Client: The target is the molybdopterin synthase sulfur carrier subunit from Strongyloidea.

Target sequence: MGEEVEVRVLFFGKARELMECEEVKTRLPRVLPYEKLKEMIFTQLFEALNCISASCVLAVDLKYANKDEIVKLNPLSEIAVIPPLSGG

Starting binder: SSMKEDLREKIRRLSPERKRKFIGVLLELLREQGMADERVERRRERVEAAPDSELEREGEEVIREL

Folding the sequences together gives this model.
């Protein structure tokens, strides 16, 4: 069992528009702080999303992730990138 | 597609157990937008108690409030 796993990152709304796809696979550390996960998603891996990074939330394996949490990932894990709804 | 339609699509494809979980994620989004904790928890209890056949309707109600 390595220190990284391949996971699915799913994009919704504006994130889907910016990425021009619904899903990508990427490698991430198996265990990491939520804030590091956001940094990797929005700054390191998916530059197209950087402009909305402050307003997006991540759901990991159908669970809302809190900023003080340690995230644990598995090979079948899904990470949903959910931007705010554009009421403005 | 719109954000709300993307969420509807996700809910439609999930098993009942996973629908409840994902609707829970959407409820946390409502809390972050300012919905009172008591209202969020009342809706969570309703969703948890809802029969499987009502989960798409429950999800739609949450999506409309986002």
């Amino acid at each position: 069992m390595g220190e990284e796993v391949e996971v699915r990152v799913l994009f919704f709304g504006k994130a889907r528009e910016l990425m021009e796809c619904e899903e990508v696979k990427t490698r991430l550390p198996r265990v990491l702080p939520y804030e590091k996960l956001k940094e990797m998603i929005f700054t390191q891996l998916f530059e197209a999303l950087n402009c909305i990074s402050a307003s997006c939330v991540l759901a990991v394996d159908l669970k809302y992730a809190n900023k003080d949490e340690i995230v644990k990932l598995n090979p079948l894990s899904e990470i949903a990138v959910i931007p705010p709804l554009s009421g403005g | 597609s719109s954000m709300k339609e993307d969420l509807r699509e996700k809910i439609r494809r999930l098993s009942p157990e996973r629908k409840r979980k994902f609707i829970g994620v959407l409820l946390e989004l409502l809390r972050e937008q300012g919905m009172a904790d008591e209202r969020v928890e009342r809706r969570r209890e309703r969703v948890e108690a809802a029969p499987d056949s009502e989960l798409e309707r429950e999800g739609e109600e949450v999506i409309r409030e986002l």

Consultant: All structures and binding effects here are predictions, not measurements, and may be mistaken.

Client: What happens to the binder with serine in place of Met3 and tyrosine in place of Leu7?

Consultant: Met3 lies against the target's Phe12, Gly13, Ile82, Pro83 and Leu85, and Leu7 against Phe12. The variant is predicted to bind worse than the start, which remains the template, the best design so far. Tyr7 adds target Ile82, but Ser3 only grazes the surface. Losing methionine's broad nonpolar contact probably outweighs any gain.

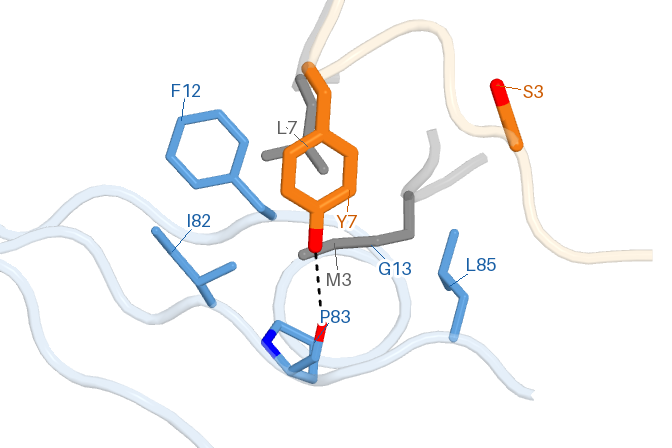
Serine in place of Met3 and tyrosine in place of Leu7 near target Phe12 and Ile82, with old side chains overlaid in gray, new ones orange and target residues blue. Each close-up shows one of several predicted models, with close polar atoms joined by dashes; some don't hold up in repeat predictions, and the text doesn't count them.

Client: And alanine in place of Val25?

Consultant: Val25 nestles among the target's Ala59, Leu62, Lys63 and Tyr64. Computed binding goes down sharply. The binder can no longer be placed reliably, which suggests that valine's extra carbons help seat the second helix.

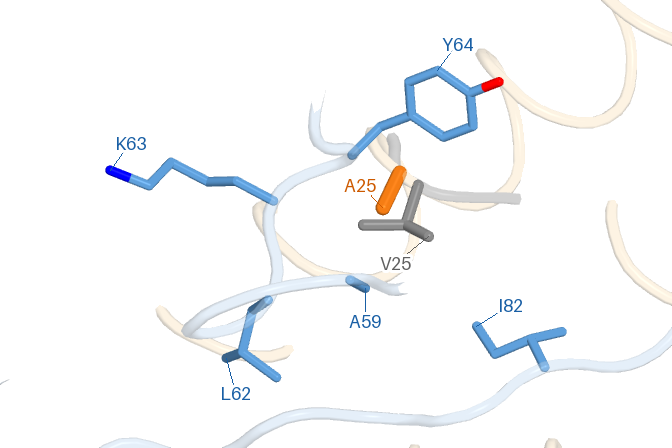
Alanine in place of Val25, with target Ala59, Leu62, Lys63 and Tyr64.

Client: What about asparagine in place of both Ser2 and Glu32?

Consultant: Ser2 has no lasting target contact, while Glu32 leans on target Tyr64 and hydrogen-bonds to it. This variant outperforms in silico and becomes the template. Asn2 stays unengaged, and Asn32 keeps the hydrogen bond. A shorter, neutral partner may suit Tyr64, though neither swap is tested alone.

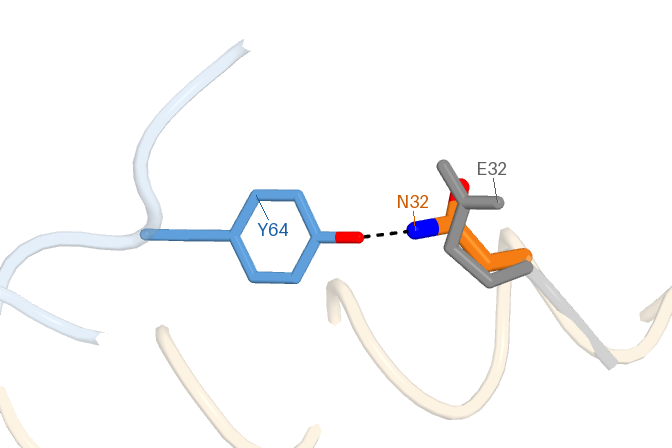
Asparagine in place of Glu32, beside target Tyr64.

Client: Tyrosine in place of Lys10, with isoleucine in place of Leu29?

Consultant: Lys10 touches target Phe12 and forms a salt bridge with Glu78; Leu29 meets target Val57 and Tyr64. The pair comes out ahead in the prediction and is carried forward. Tyr10 rests against the target's Leu10, Phe12 and Leu62 while hydrogen-bonding to Glu78. Ile29 keeps leucine's partners, and both it and binder Phe22 reach target Ile82. Wider nonpolar contact from either swap could explain the gain.

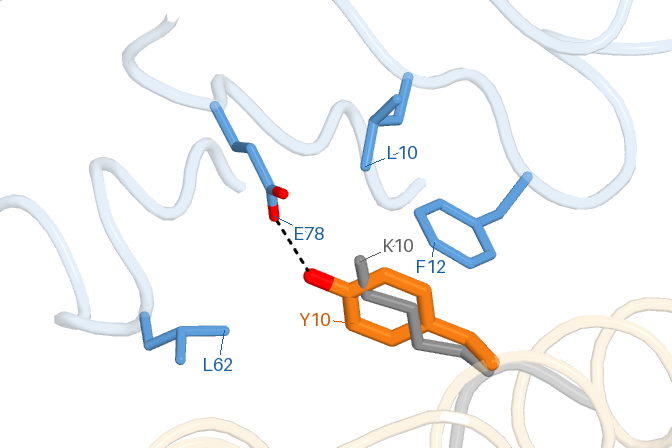
Tyrosine in place of Lys10, with target Leu10, Phe12, Leu62 and Glu78.

Client: How about leucine in place of Glu28 and methionine in place of Ile29?

Consultant: Both old residues touch target Tyr64, and Ile29 also meets Val57 and Ile82. The variant is far inferior by the score. Leu28 holds on to Tyr64, but Met29 loses it, and binder Val25 loses target Leu62. Flexible methionine may fit less snugly, though either swap could be responsible.

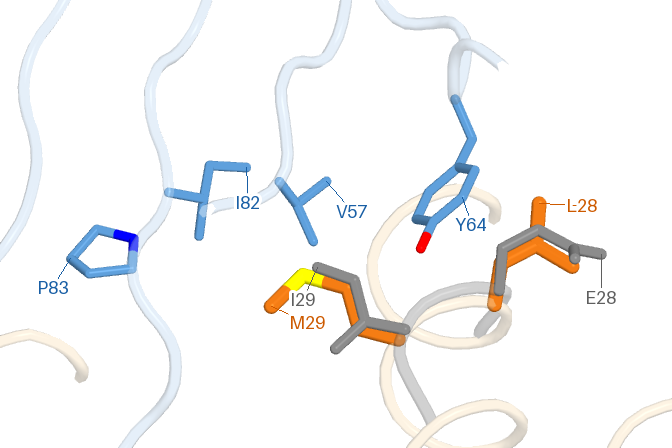
Leucine in place of Glu28 and methionine in place of Ile29, near target Val57, Tyr64 and Ile82.

Client: Arginine in place of Ser1 and tyrosine in place of Ile29?

Consultant: Ser1 touches target Arg16, and its backbone hydrogen-bonds to Glu17; Ile29 sits among target Val57, Tyr64 and Ile82. This is predicted to bind much worse. Arg1's backbone bonds to Arg16 instead, and Tyr29 loses Ile82. The ring may be too bulky, although its effect is not isolated.

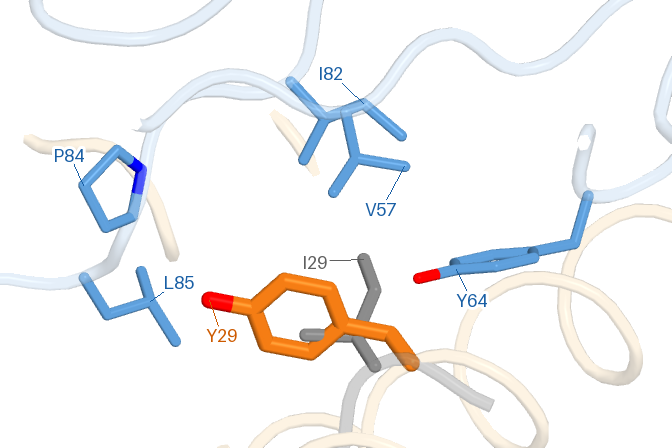
Tyrosine in place of Ile29, with target Val57, Tyr64 and Ile82.

Client: What does leucine in place of Asn32 do?

Consultant: Asn32 hydrogen-bonds to target Tyr64. With leucine, computed binding goes down. Leu32 touches the tyrosine but cannot supply that bond, and binder Lys4 loses target Leu85. A polar partner seems preferable here.

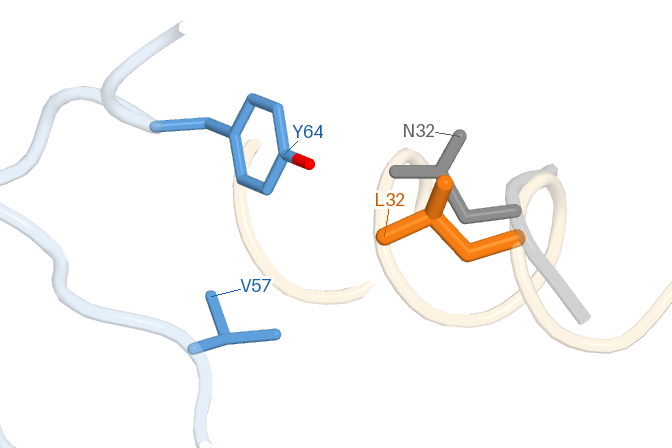
Leucine in place of Asn32, near target Val57 and Tyr64.

Client: And tryptophan in place of Val25?

Consultant: Valine occupies the patch formed by target Ala59, Leu62, Lys63 and Tyr64. The variant falls far behind in the prediction. Trp25 trades Tyr64 for Ile82, while binder Phe22 loses target Ile82 and binder Ile29 loses target Val57. The large ring probably displaces its neighbors. Together with alanine, this suggests a narrow size tolerance.

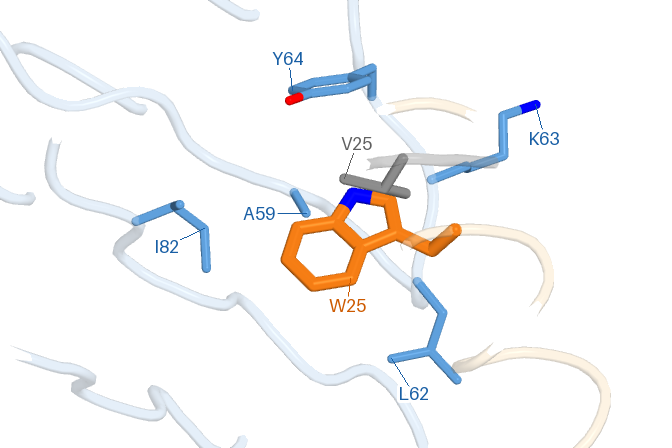
Tryptophan in place of Val25, with target Ala59, Leu62, Tyr64 and Ile82.

Client: Leucine in place of Asp6?

Consultant: Asp6 touches target Phe12, forms a salt bridge with Arg16 and hydrogen-bonds to the backbone of Gly13. The swap underperforms badly in silico. Leu6 merely rests against Arg16, and binder Ser1 loses its bond to target Glu17. Leucine has a similar shape but no carboxylate, so the missing polar links probably matter.

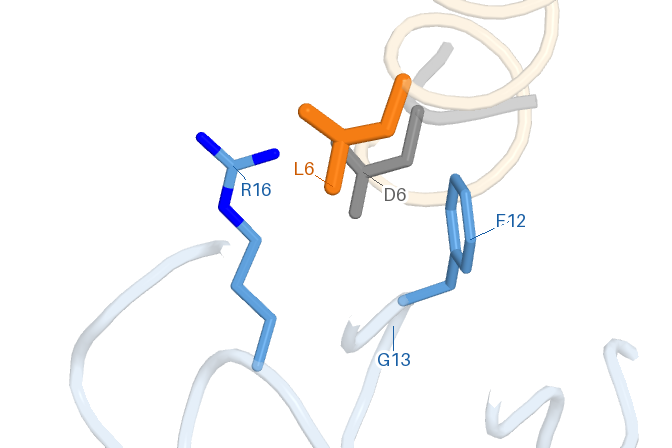
Leucine in place of Asp6, with target Phe12, Gly13 and Arg16.

Client: What about glutamate in place of Asp6, plus tyrosine in place of Ile29?

Consultant: Asp6 engages target Phe12, Gly13 and Arg16, and Ile29 target Val57, Tyr64 and Ile82. Computed binding drops steeply. Glu6 preserves the polar links but loses Phe12, and Tyr29 retains only Val57. Since the earlier variant with Tyr29 also fares poorly, glutamate's own cost is unclear.

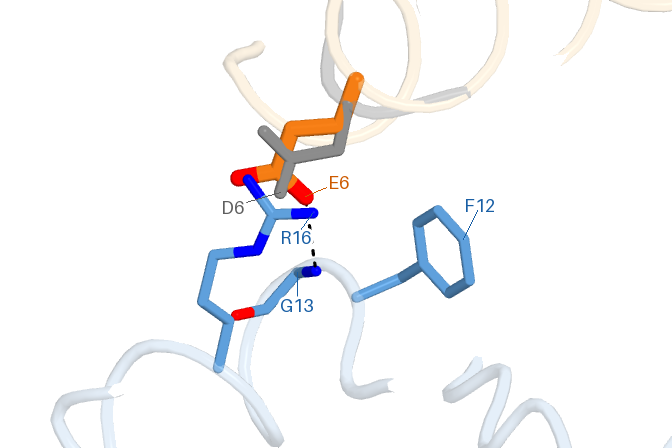
Glutamate in place of Asp6, near target Phe12, Gly13 and Arg16.

Client: Tryptophan in place of Lys21?

Consultant: Lys21 lies along target Leu62. The variant is inferior by the score. Trp21 touches the same residue and finds no new partner, so the contacts do not explain the decline.

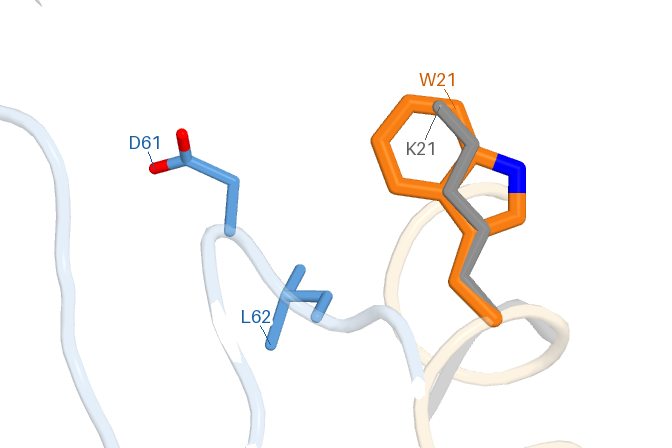
Tryptophan in place of Lys21, beside target Asp61 and Leu62.

Client: How does phenylalanine in place of Ile29 fare?

Consultant: Isoleucine spans the target's Val57, Tyr64 and Ile82. The variant is predicted to bind far worse. Phe29 gives up Tyr64 and reaches target Leu85. As a lone swap, it suggests that hydrophobicity is not enough here without a compact shape.

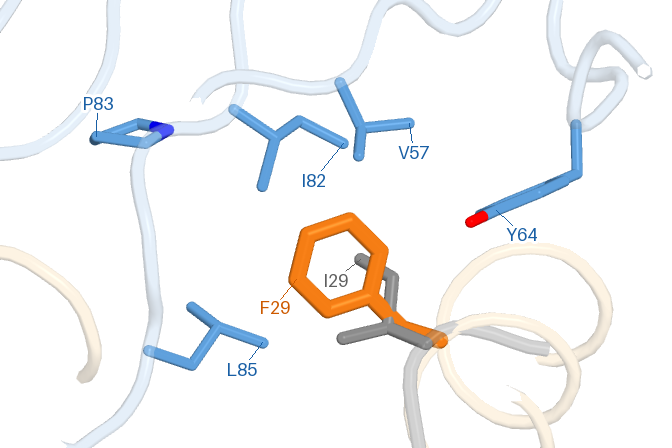
Phenylalanine in place of Ile29, with target Val57, Tyr64, Ile82 and Leu85.

Client: And histidine in place of Ile29?

Consultant: The same contacts with target Val57, Tyr64 and Ile82 are involved. Histidine comes out far behind in the prediction. It exchanges Ile82 for target Leu85, which binder Lys4 no longer touches. A flat, polar ring seems a poor substitute for a branched hydrocarbon.

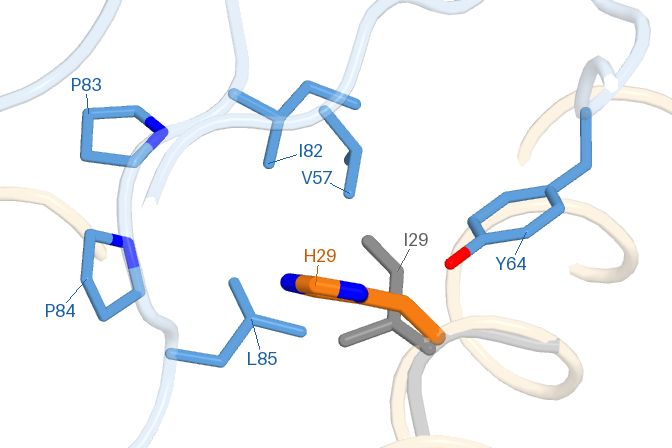
Histidine in place of Ile29, near target Val57, Tyr64, Ile82 and Leu85.

Client: Leucine in place of Met3?

Consultant: Met3 covers target Phe12, Gly13, Ile82, Pro83 and Leu85. Computed binding goes up, making this the template. Leu3 keeps all those partners except Ile82, so the contacts alone do not explain the gain. Perhaps leucine provides the nonpolar bulk that serine lacks, with less flexibility than methionine.

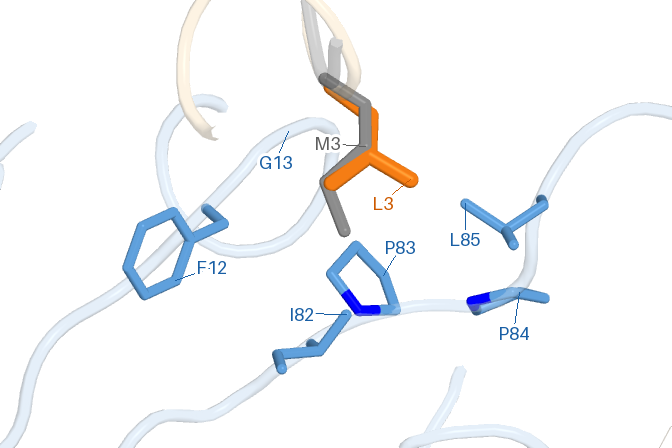
Leucine in place of Met3, with target Phe12, Gly13, Pro83 and Leu85.

Client: What about aspartate in place of Glu9 and phenylalanine in place of Arg18?

Consultant: Glu9 pairs with target Arg16, close to the like-charged Glu22; Arg18 touches target Leu62 and pairs with Glu78. The variant underperforms in silico. Asp9 makes no stable contact, and Phe18 keeps only Leu62. The lost salt bridges are a plausible cause, though their shares are unknown.

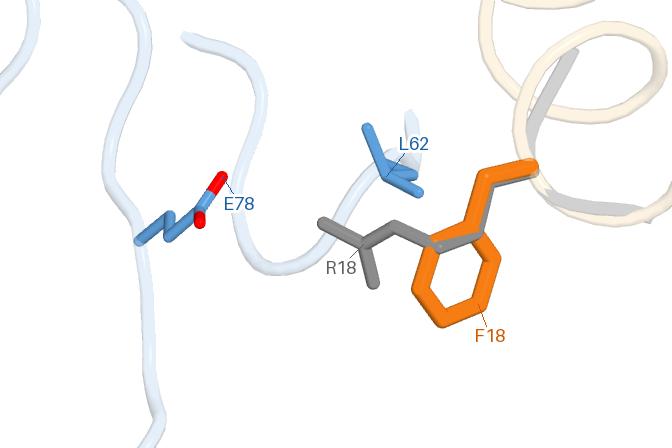
Phenylalanine in place of Arg18, with target Leu62 and Glu78.

Client: Arginine in place of Glu9, with glycine in place of Gln33?

Consultant: Glu9 sits near the target's positive Arg16 and negative Glu22, while Gln33 has no regular target partner. Computed binding is about unchanged. Arg9 bridges to Glu22 but lies close to Arg16, and Gly33 stays unengaged. Attraction and repulsion apparently just change places. The template stays.

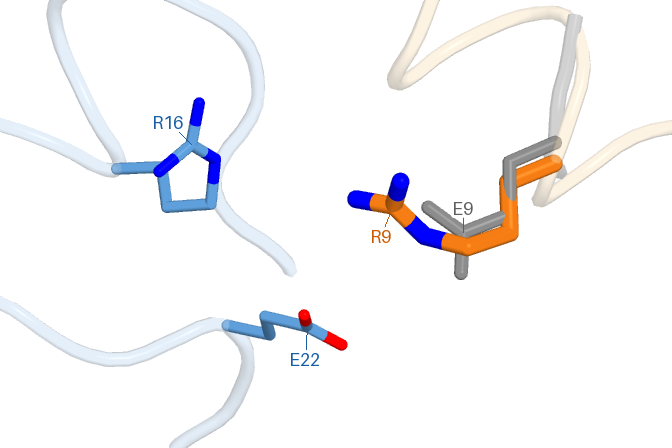
Arginine in place of Glu9, near target Arg16 and Glu22.

Client: Lysine in place of Ile29 and isoleucine in place of Asn32?

Consultant: Ile29 meets target Val57, Tyr64 and Ile82, and Asn32 hydrogen-bonds to Tyr64. This variant is predicted to bind much worse. Lys29 keeps Ile82 and bonds to the backbone of target Pro83, but leaves Val57 and Tyr64. Ile32 touches Tyr64 without bonding to it. A charge on a nonpolar patch and the lost hydrogen bond may both contribute.

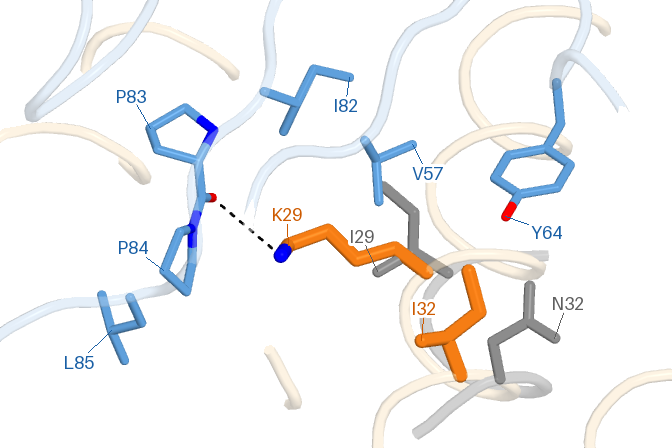
Lysine in place of Ile29 and isoleucine in place of Asn32, near target Val57, Tyr64, Ile82 and Pro83.

Client: Alanine in place of Arg18 and glutamine in place of Leu66?

Consultant: Arg18 engages target Leu62 and Glu78, and Leu66 touches target Leu85. The variant roughly ties in the prediction and is not kept. Ala18 loses the salt bridge and only brushes Leu62. Gln66 hydrogen-bonds to Leu85's backbone and adds target Ser86, while binder Leu26, Ile29 and Leu30 also reach Leu85. Gains may offset losses, or neither may matter much.

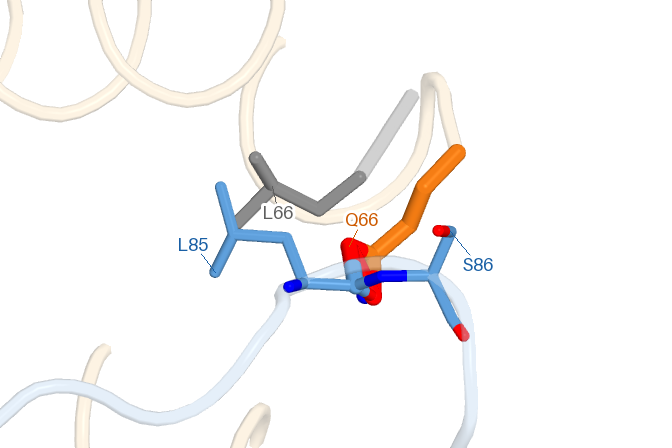
Glutamine in place of Leu66, beside target Leu85 and Ser86.

Client: And phenylalanine in place of Tyr10, with leucine in place of Phe22?

Consultant: Tyr10 covers target Leu10, Phe12 and Leu62 and hydrogen-bonds to Glu78; Phe22 meets target Leu62 and Ile82. The variant is about level by the score, so the template stays. Phe10 keeps the nonpolar contacts without the bond, and Leu22 just skims Leu62. The ring at position 10 may matter more than its hydroxyl.

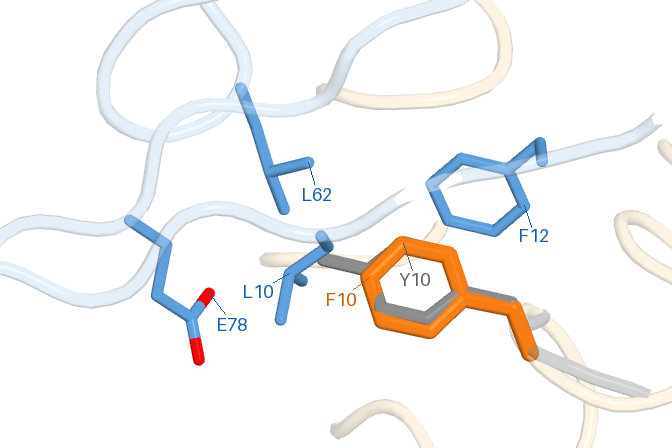
Phenylalanine in place of Tyr10, with target Leu10, Phe12, Leu62 and Glu78.

Client: Which design is best overall?

Consultant: The one carrying Asn2, Leu3, Tyr10, Ile29 and Asn32. It is predicted to bind far better than the start, with a confidently modelled interface.

Final binder: SNLKEDLREYIRRLSPERKRKFIGVLLEILRNQGMADERVERRRERVEAAPDSELEREGEEVIREL

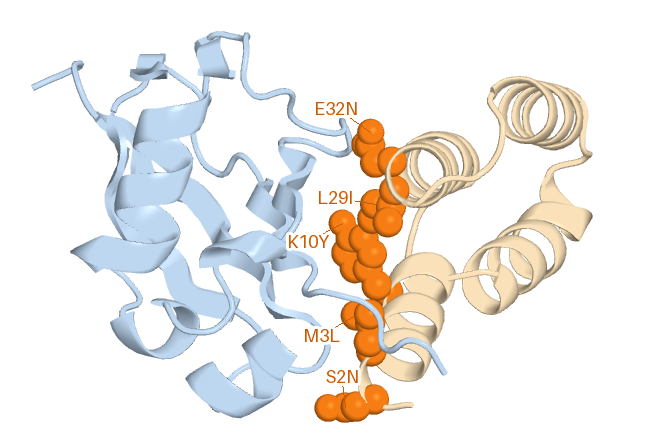
The whole final complex, with the target pale blue, the binder pale orange and side chains that differ from the start as orange spheres.

Client: What does this target want from a binder?

Consultant: On the binder's first helix, the predictions favor leucine at position 3 and an aromatic ring at 10, both against target Phe12, with aspartate at 6 linking to target Gly13 and Arg16. On the second helix, they favor compact, branched side chains: valine at 25 among target Ala59, Leu62 and Tyr64, and isoleucine at 29 across target Val57, Tyr64 and Ile82. Position 32 does best with a hydrogen-bonding partner for Tyr64, such as asparagine.

They argue against tiny or bulky side chains at 25, rings and probably charge at 29, tryptophan at 21, and purely nonpolar side chains at 6 or 32.